Substitutions in a minibinder against a Chromobacterium lectin domain protein

The starting design is a 65-residue minibinder: KAIRPNPRLSRVIRAIIEAFLEQFPDDGEHGITGFRIREERNGVRYLTIRIVLSDGKTKSKTARL

Its target is a ricin B lectin domain-containing protein from Chromobacterium: MAFSSFPYFLTYSQNTAMGITANDSMSGSQLSLRQIQGNFLSLFNIDFENGVFGLATSGNQLVLDISELASGKPLVLKPYNSASMTQRWDFYTRPGFILNRQNPNLVIDNKDRGGNGSLIWLYEFNASPAQQWAFKPLTSAQRSELLFAEQA

The predicted pose of the binder on its target:
Amino acid sequence: MAFSSFPYFLTYSQNTAMGITANDSMSGSQLSLRQIQGNFLSLFNIDFENGVFGLATSGNQLVLDISELASGKPLVLKPYNSASMTQRWDFYTRPGFILNRQNPNLVIDNKDRGGNGSLIWLYEFNASPAQQWAFKPLTSAQRSELLFAEQA
Amino acid sequence: KAIRPNPRLSRVIRAIIEAFLEQFPDDGEHGITGFRIREERNGVRYLTIRIVLSDGKTKSKTARL
């Protein structure tokens, strides 16, 4: 297990100001599409080898997982479990997409191509814009913005 | 296509990202749009990272794992 020491936003390629964001820092939290600026709940440390996304504010103790291994079911945060294959994602096989390693036909998808607050869920691969994501490393400038926004 | 364990993967990715940030320090809209691992017959693996800059141009960087 080797989470990056360098956190990332998981940005929506159709609007790179938005990213995958936990609704809160608790087990069972769903995720939504929200703006990344000033948002600690949008930061993930990545185990690139195993494809695990750890919520940075949880110290990687909560990771991206699924509520159910089926199309149209929400992503949720769950406690990290190295034996769980549903917590492992594949972003190598189809660049720009994030496939679930337990069922690679299911991908991370922005429900209904919605905007701020839209549900992030597991959906059957269809290559649409709703399924396209990028990895944006936290820069020194963005870290300063987050520290400033933390005062708010 | 199976991803084998490689303890250097995070280090190599960090090194590529640090080099990119040094070269483009103020591009706050850049993003990594792809990671690709290629393995040669001798077992040597290479990682290619695809990066999109704020002006829409793409860059690729490749490193040995």

The binder's first helix lays L9, I13 and I17 across target F6, Y8, F48, E49 and P137. Its first strand pairs with target F135 through I32, while binder F35 sits among target F48, F91, Y92 and F135. All structures and binding outcomes here are computed predictions, not measurements. Each round alters the best design so far, called the reference.

Round 1. Binder N6, in a loop, makes a backbone hydrogen bond to target E49. Is the N6D variant predicted to be the better binder?

Prediction: Yes, far better, and it becomes the reference. D6 only grazes E49, while binder I3 gains contact with target D90. Aspartate may stabilize the start of the adjoining helix, though the contacts alone do not explain so large a gain.

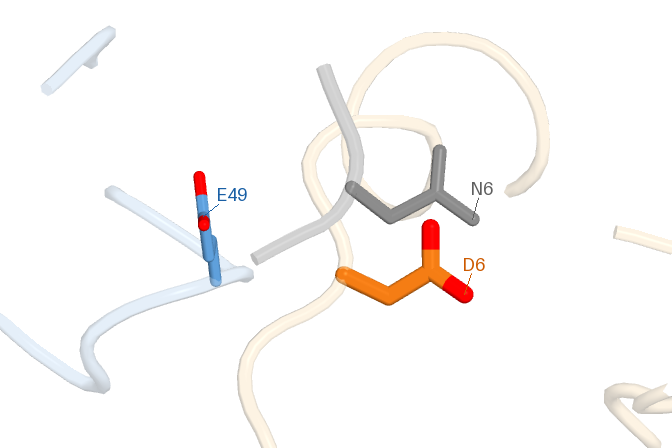
N6D beside target E49, with the old side chain gray, the new one orange and target residues blue. These views use one predicted model apiece and draw its polar contacts as dashes; the text follows the consensus of the predictions, so the two can differ.

Round 2. Binder S10, on the helix, lightly brushes target A2, F48 and E49. Does S10K leave predicted binding intact?

Prediction: No, it impairs binding severely. K10 only skims target M1 and A2, and binder I3 loses target D90 and R101. Lysine is probably too long for this spot.

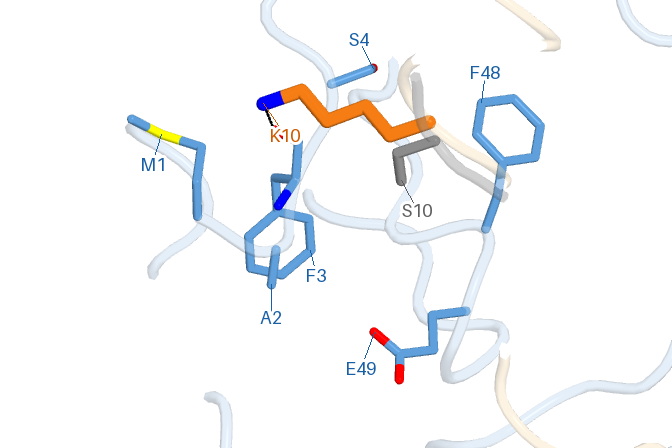
S10K with target M1, A2, F48 and E49.

Round 3. Binder R14, on the helix, hydrogen-bonds to target S5 and rests against F6. Is the R14Q variant expected to bind worse than the reference?

Prediction: No, it is better, and is carried forward. Q14 keeps both contacts, meets target S4 and adds a hydrogen bond to Y8. The shorter, neutral amide seems to fit these polar groups well.

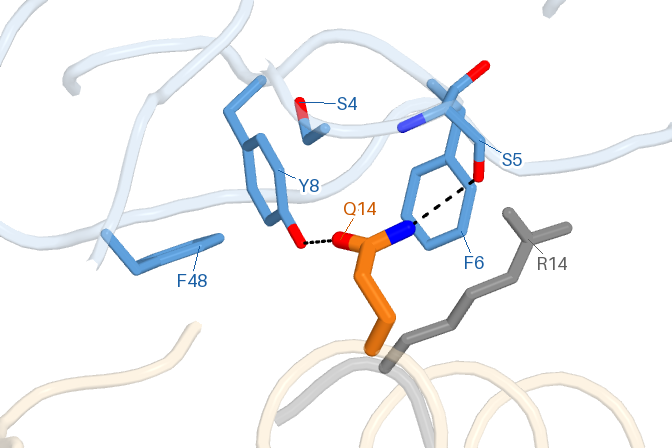
R14Q with target S4, S5, F6 and Y8.

Round 4. Binder G28, in a loop, forms a backbone hydrogen bond with target K136. In which direction does G28D shift predicted affinity?

Prediction: Neither; affinity is likely unchanged, and the reference stands. D28 keeps the backbone bond, which needs no particular side chain, and forms no salt bridge.

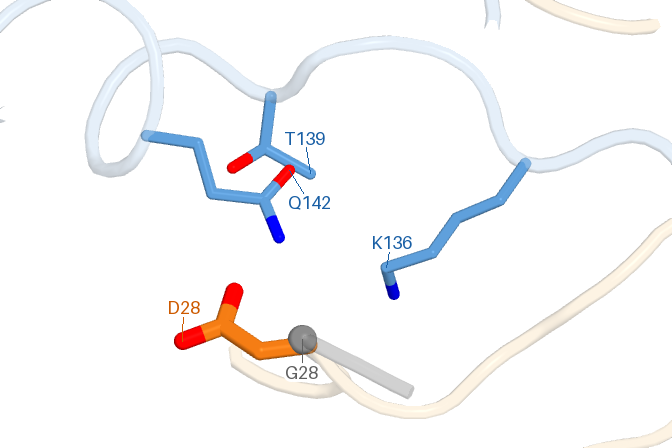
G28D with target K136, T139 and Q142.

Round 5. Binder I32, on the strand, meets target F135 through both backbone pairing and packing. Is the I32M variant predicted to be the better binder?

Prediction: No, far worse. M32 keeps these contacts and even reaches target Y8, though binder R36 loses target P95. The contacts leave the drop largely unexplained; branched isoleucine may brace the strand better than flexible methionine.

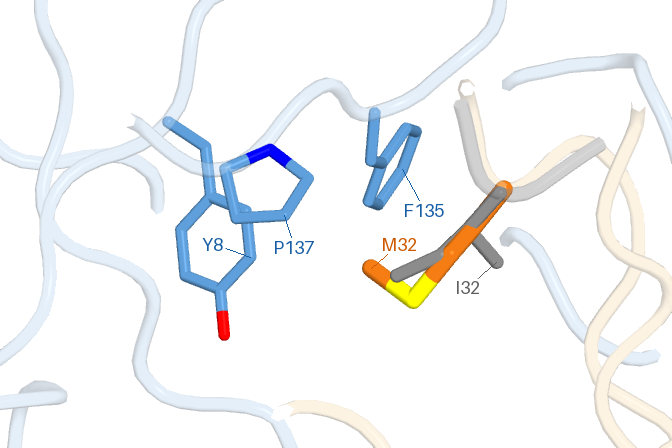
I32M with target Y8, F135 and P137.

Round 6. Binder E29, in a loop, forms a salt bridge with target K136. Does E29D leave modelled binding intact?

Prediction: Yes, essentially untouched, and the reference stays. The shorter D29 hardly reaches K136, suggesting that the bridge contributes little.

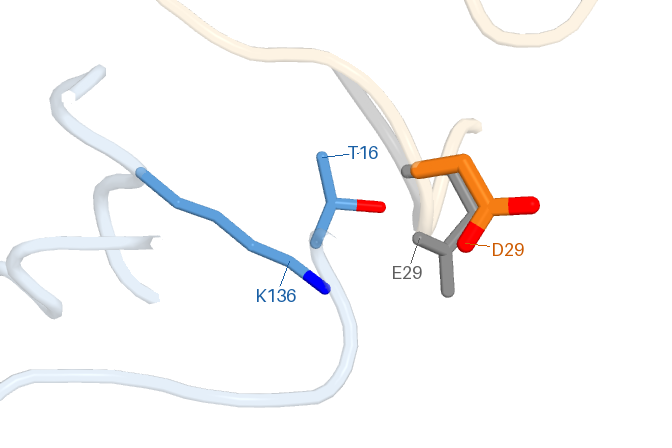
E29D with target T16 and K136.

Round 7. Binder loop residue P7 grazes target E49, and binder S10 lightly touches target A2, D47, F48 and E49. Is the variant with P7Y and S10Y expected to bind worse than the reference?

Prediction: Yes, far worse. Y7 finds no lasting partner, Y10 lies against target A2, F3 and S4, and the binder shifts. Its I3 leaves target D90 and Y92, and its Q14 loses the bond to target S5. Bulk at position 10 is a plausible cause, but the two substitutions are not separated.

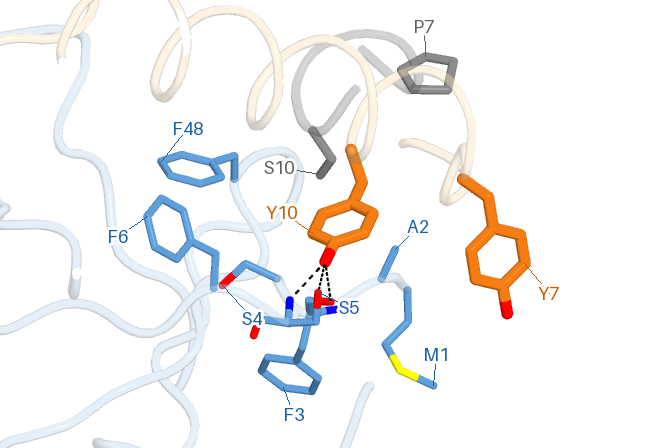
S10Y and P7Y with target A2, F3, S4 and F48.

Round 8. S10L puts leucine in place of the binder serine that skirts target A2, D47, F48 and E49. Which way does predicted affinity move?

Prediction: Sharply downward. The binder has no reliable placement on the target. Since greasy leucine fares badly just as charged lysine does, size is the likelier problem.

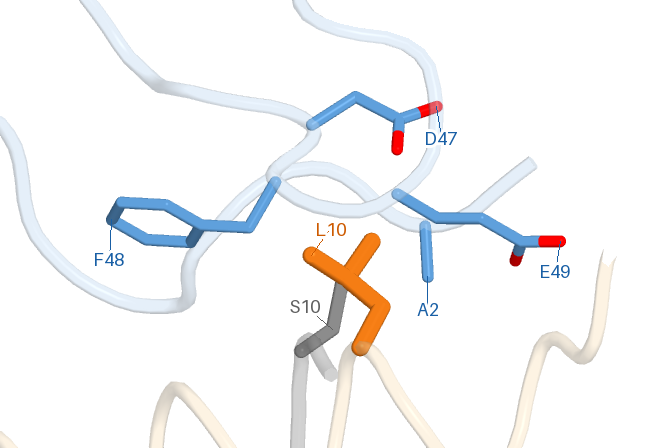
S10L, overlaid on the reference pose, with target A2, D47, F48 and E49.

Round 9. Binder I3, in a loop, lies against target D90, Y92 and R101, while binder S10 brushes target A2 and D47 through E49. Is the variant with I3R and S10F predicted to be the better binder?

Prediction: No, far worse, with no dependable binding position. Phenylalanine fits the pattern of crowding at position 10, although losing the I3 packing may also matter.

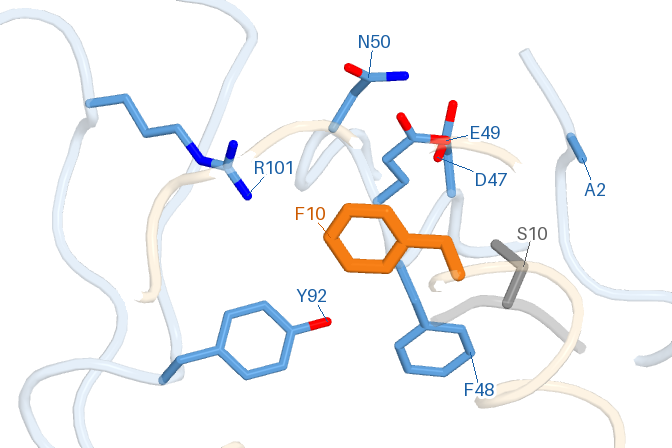
S10F, overlaid on the reference pose, with target A2, D47, F48 and E49.

Round 10. Binder G28 has its backbone bond to target K136, and binder I37, on the strand, rests on target Y92. Do G28S and I37Y together leave predicted binding intact?

Prediction: No, they impair it. S28 keeps the bond, but Y37 has no stable contact, and packing on target D90, E49 and P95 is lost elsewhere. Since position 28 tolerates aspartate, the larger tyrosine is the likelier cause, though it is not tested alone.

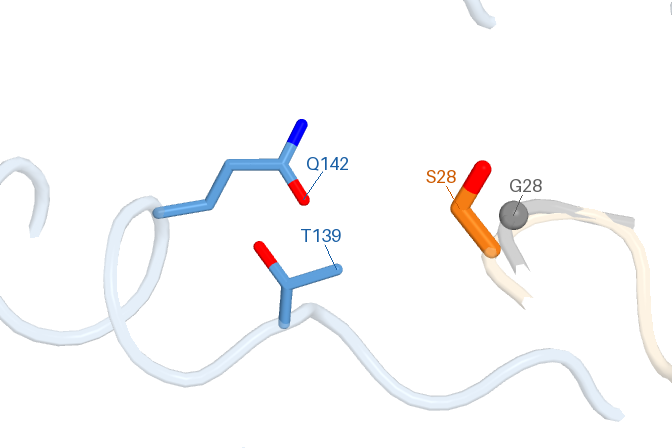
G28S with target T139 and Q142.

Round 11. Binder P5, in a loop, just reaches target E49. Is the P5N variant expected to bind worse than the reference?

Prediction: Yes, it is worse, even though N5 sits more closely against E49. Proline's rigidity may help to shape this loop.

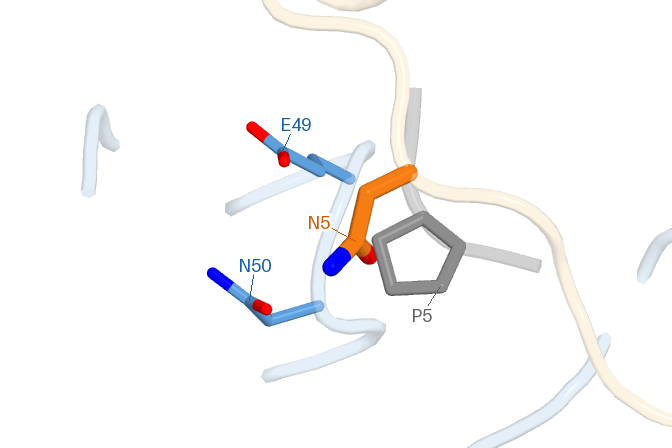
P5N with target E49 and N50.

Round 12. Binder R36, on the strand, leans on target P95. In which direction does R36W shift predicted affinity?

Prediction: Neither, so the reference is unchanged. W36 also leans on P95, while binder L21 loses target F6. An aromatic ring apparently offers no advantage over arginine's long chain here.

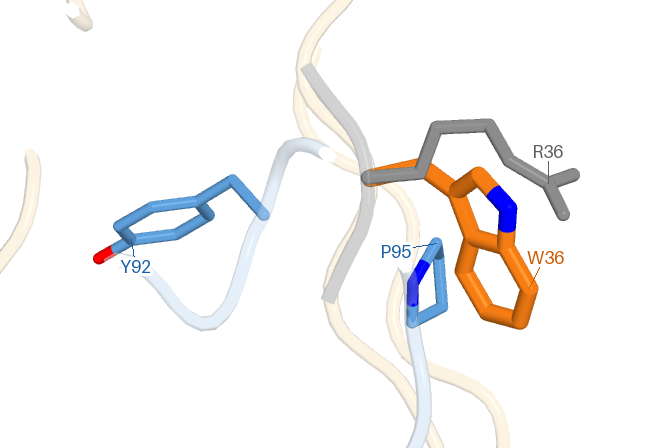
R36W with target Y92 and P95.

Round 13. Binder L21, on the helix, contacts target F6 and P137. Is the L21E variant predicted to be the better binder?

Prediction: No, it is comparable and is not kept. E21 instead hydrogen-bonds to target S140 and forms a salt bridge with R143, while binder E18 loses target F6 and binder G28 loses target K136. The gains and losses seem to cancel.

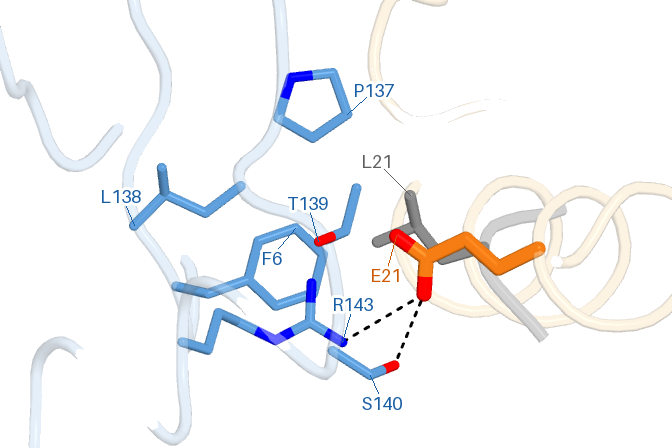
L21E with target F6, P137, S140 and R143.

Round 14. Binder P7 grazes target E49, and binder T33, on the strand, shares a backbone hydrogen bond with target G96. Do P7R and T33Y together leave modelled binding intact?

Prediction: No, they weaken it. R7 gains a backbone bond to E49, but Y33 keeps no regular contact with the target. The lost G96 bond may be responsible, although either substitution could contribute.

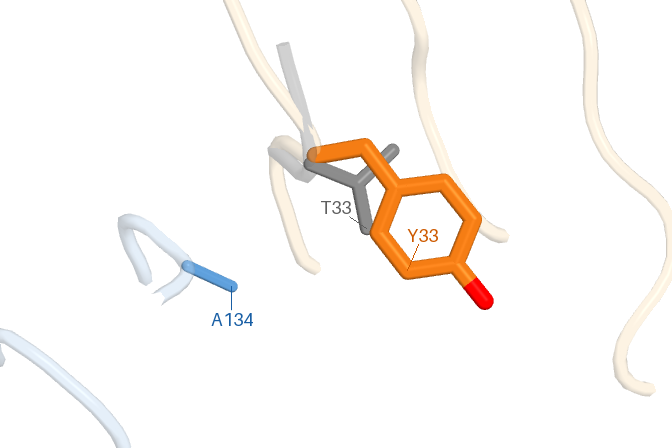
T33Y with target A134.

Round 15. Binder L9, on the helix, touches target E49 and Y92, and binder H30, in a loop, rests on target P137. Is the variant with L9I and H30L expected to bind worse than the reference?

Prediction: No, it is far better and becomes the reference. I9 fits against target F48 and E49, L30 stays on P137, and binder D6 and S10 gain hydrogen bonds to E49. Isoleucine may seat the helix better, and leucine may suit the nonpolar proline ring, but neither can be credited alone.

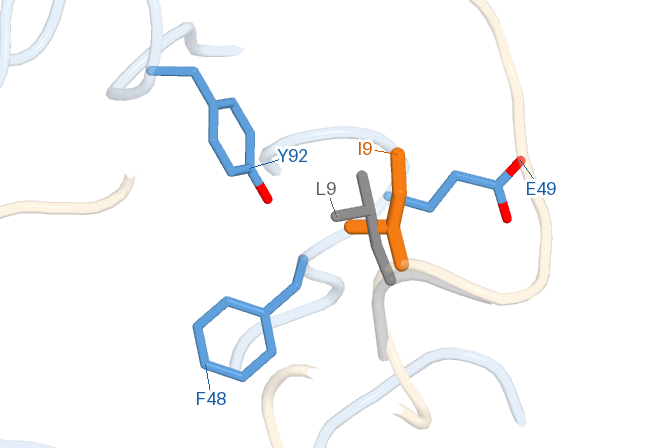
L9I with target F48, E49 and Y92.

Round 16. Binder I13, on the helix, nestles against target F48 and Y92. Which way does I13K move predicted affinity?

Prediction: Steeply downward, and no convincing bound arrangement emerges. Burying a charge against these aromatic rings is probably too costly.

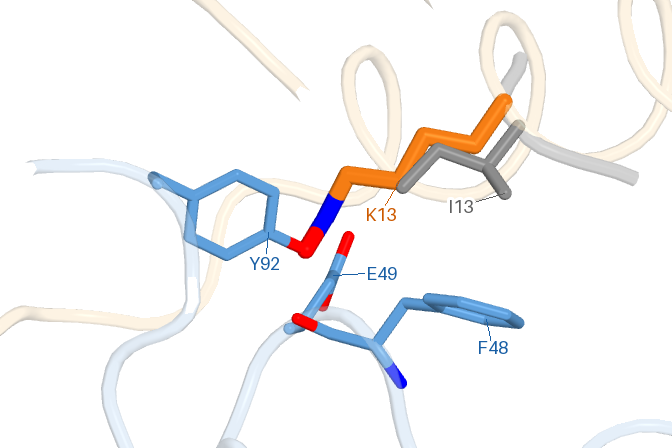
I13K, overlaid on the reference pose, with target F48, E49 and Y92.

Round 17. Binder K1, at the chain's tip, skims target T93, and binder Q14 touches target S4 and hydrogen-bonds to S5 and Y8. Is the variant with K1M and Q14E predicted to be the better binder?

Prediction: No, it is comparable, so neither substitution is kept. Binder M1 remains peripheral, and E14 trades the Y8 bond for one to the S5 backbone. Glutamate's similar shape may let it stand in for glutamine.

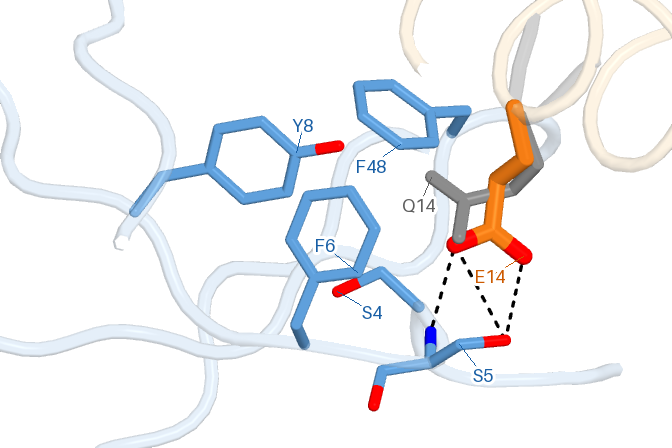
Q14E with target S4, S5, F6 and Y8.

The best design carries N6D, L9I, R14Q and H30L, and is predicted to bind far better than the start: KAIRPDPRISRVIQAIIEAFLEQFPDDGELGITGFRIREERNGVRYLTIRIVLSDGKTKSKTARL

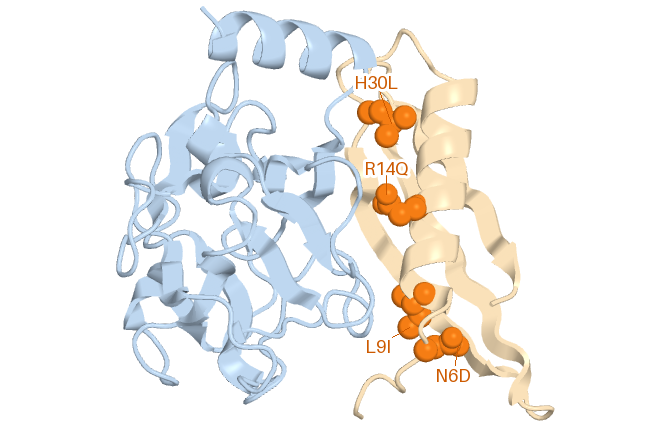
The final complex, with the target pale blue, the binder pale orange and side chains that differ from the start as orange spheres.

The predictions favor a nonpolar binder face over the target's aromatic rings and P137. On the helix, I9 and I13 cover target F48, and I17 covers target F6, Y8 and P137, which binder L30 also meets. On the strand, they favor isoleucine at 32, paired with target F135, with F35 in the aromatic cluster and I37 on target Y92. Around this face they favor I3 against target D90 and Y92, proline at 5, aspartate at 6, a small serine at 10 beside target E49, and a glutamine-sized hydrogen-bonding side chain at 14.

Binder positions 21, 28, 29 and 36 tolerate the single substitutions tried, without predicted gain. The computed outcomes argue most strongly against bulk at 10, lysine at 13 and methionine at 32. They also disfavor asparagine at 5 and, less certainly because each comes with another substitution, tyrosine at 33 or 37.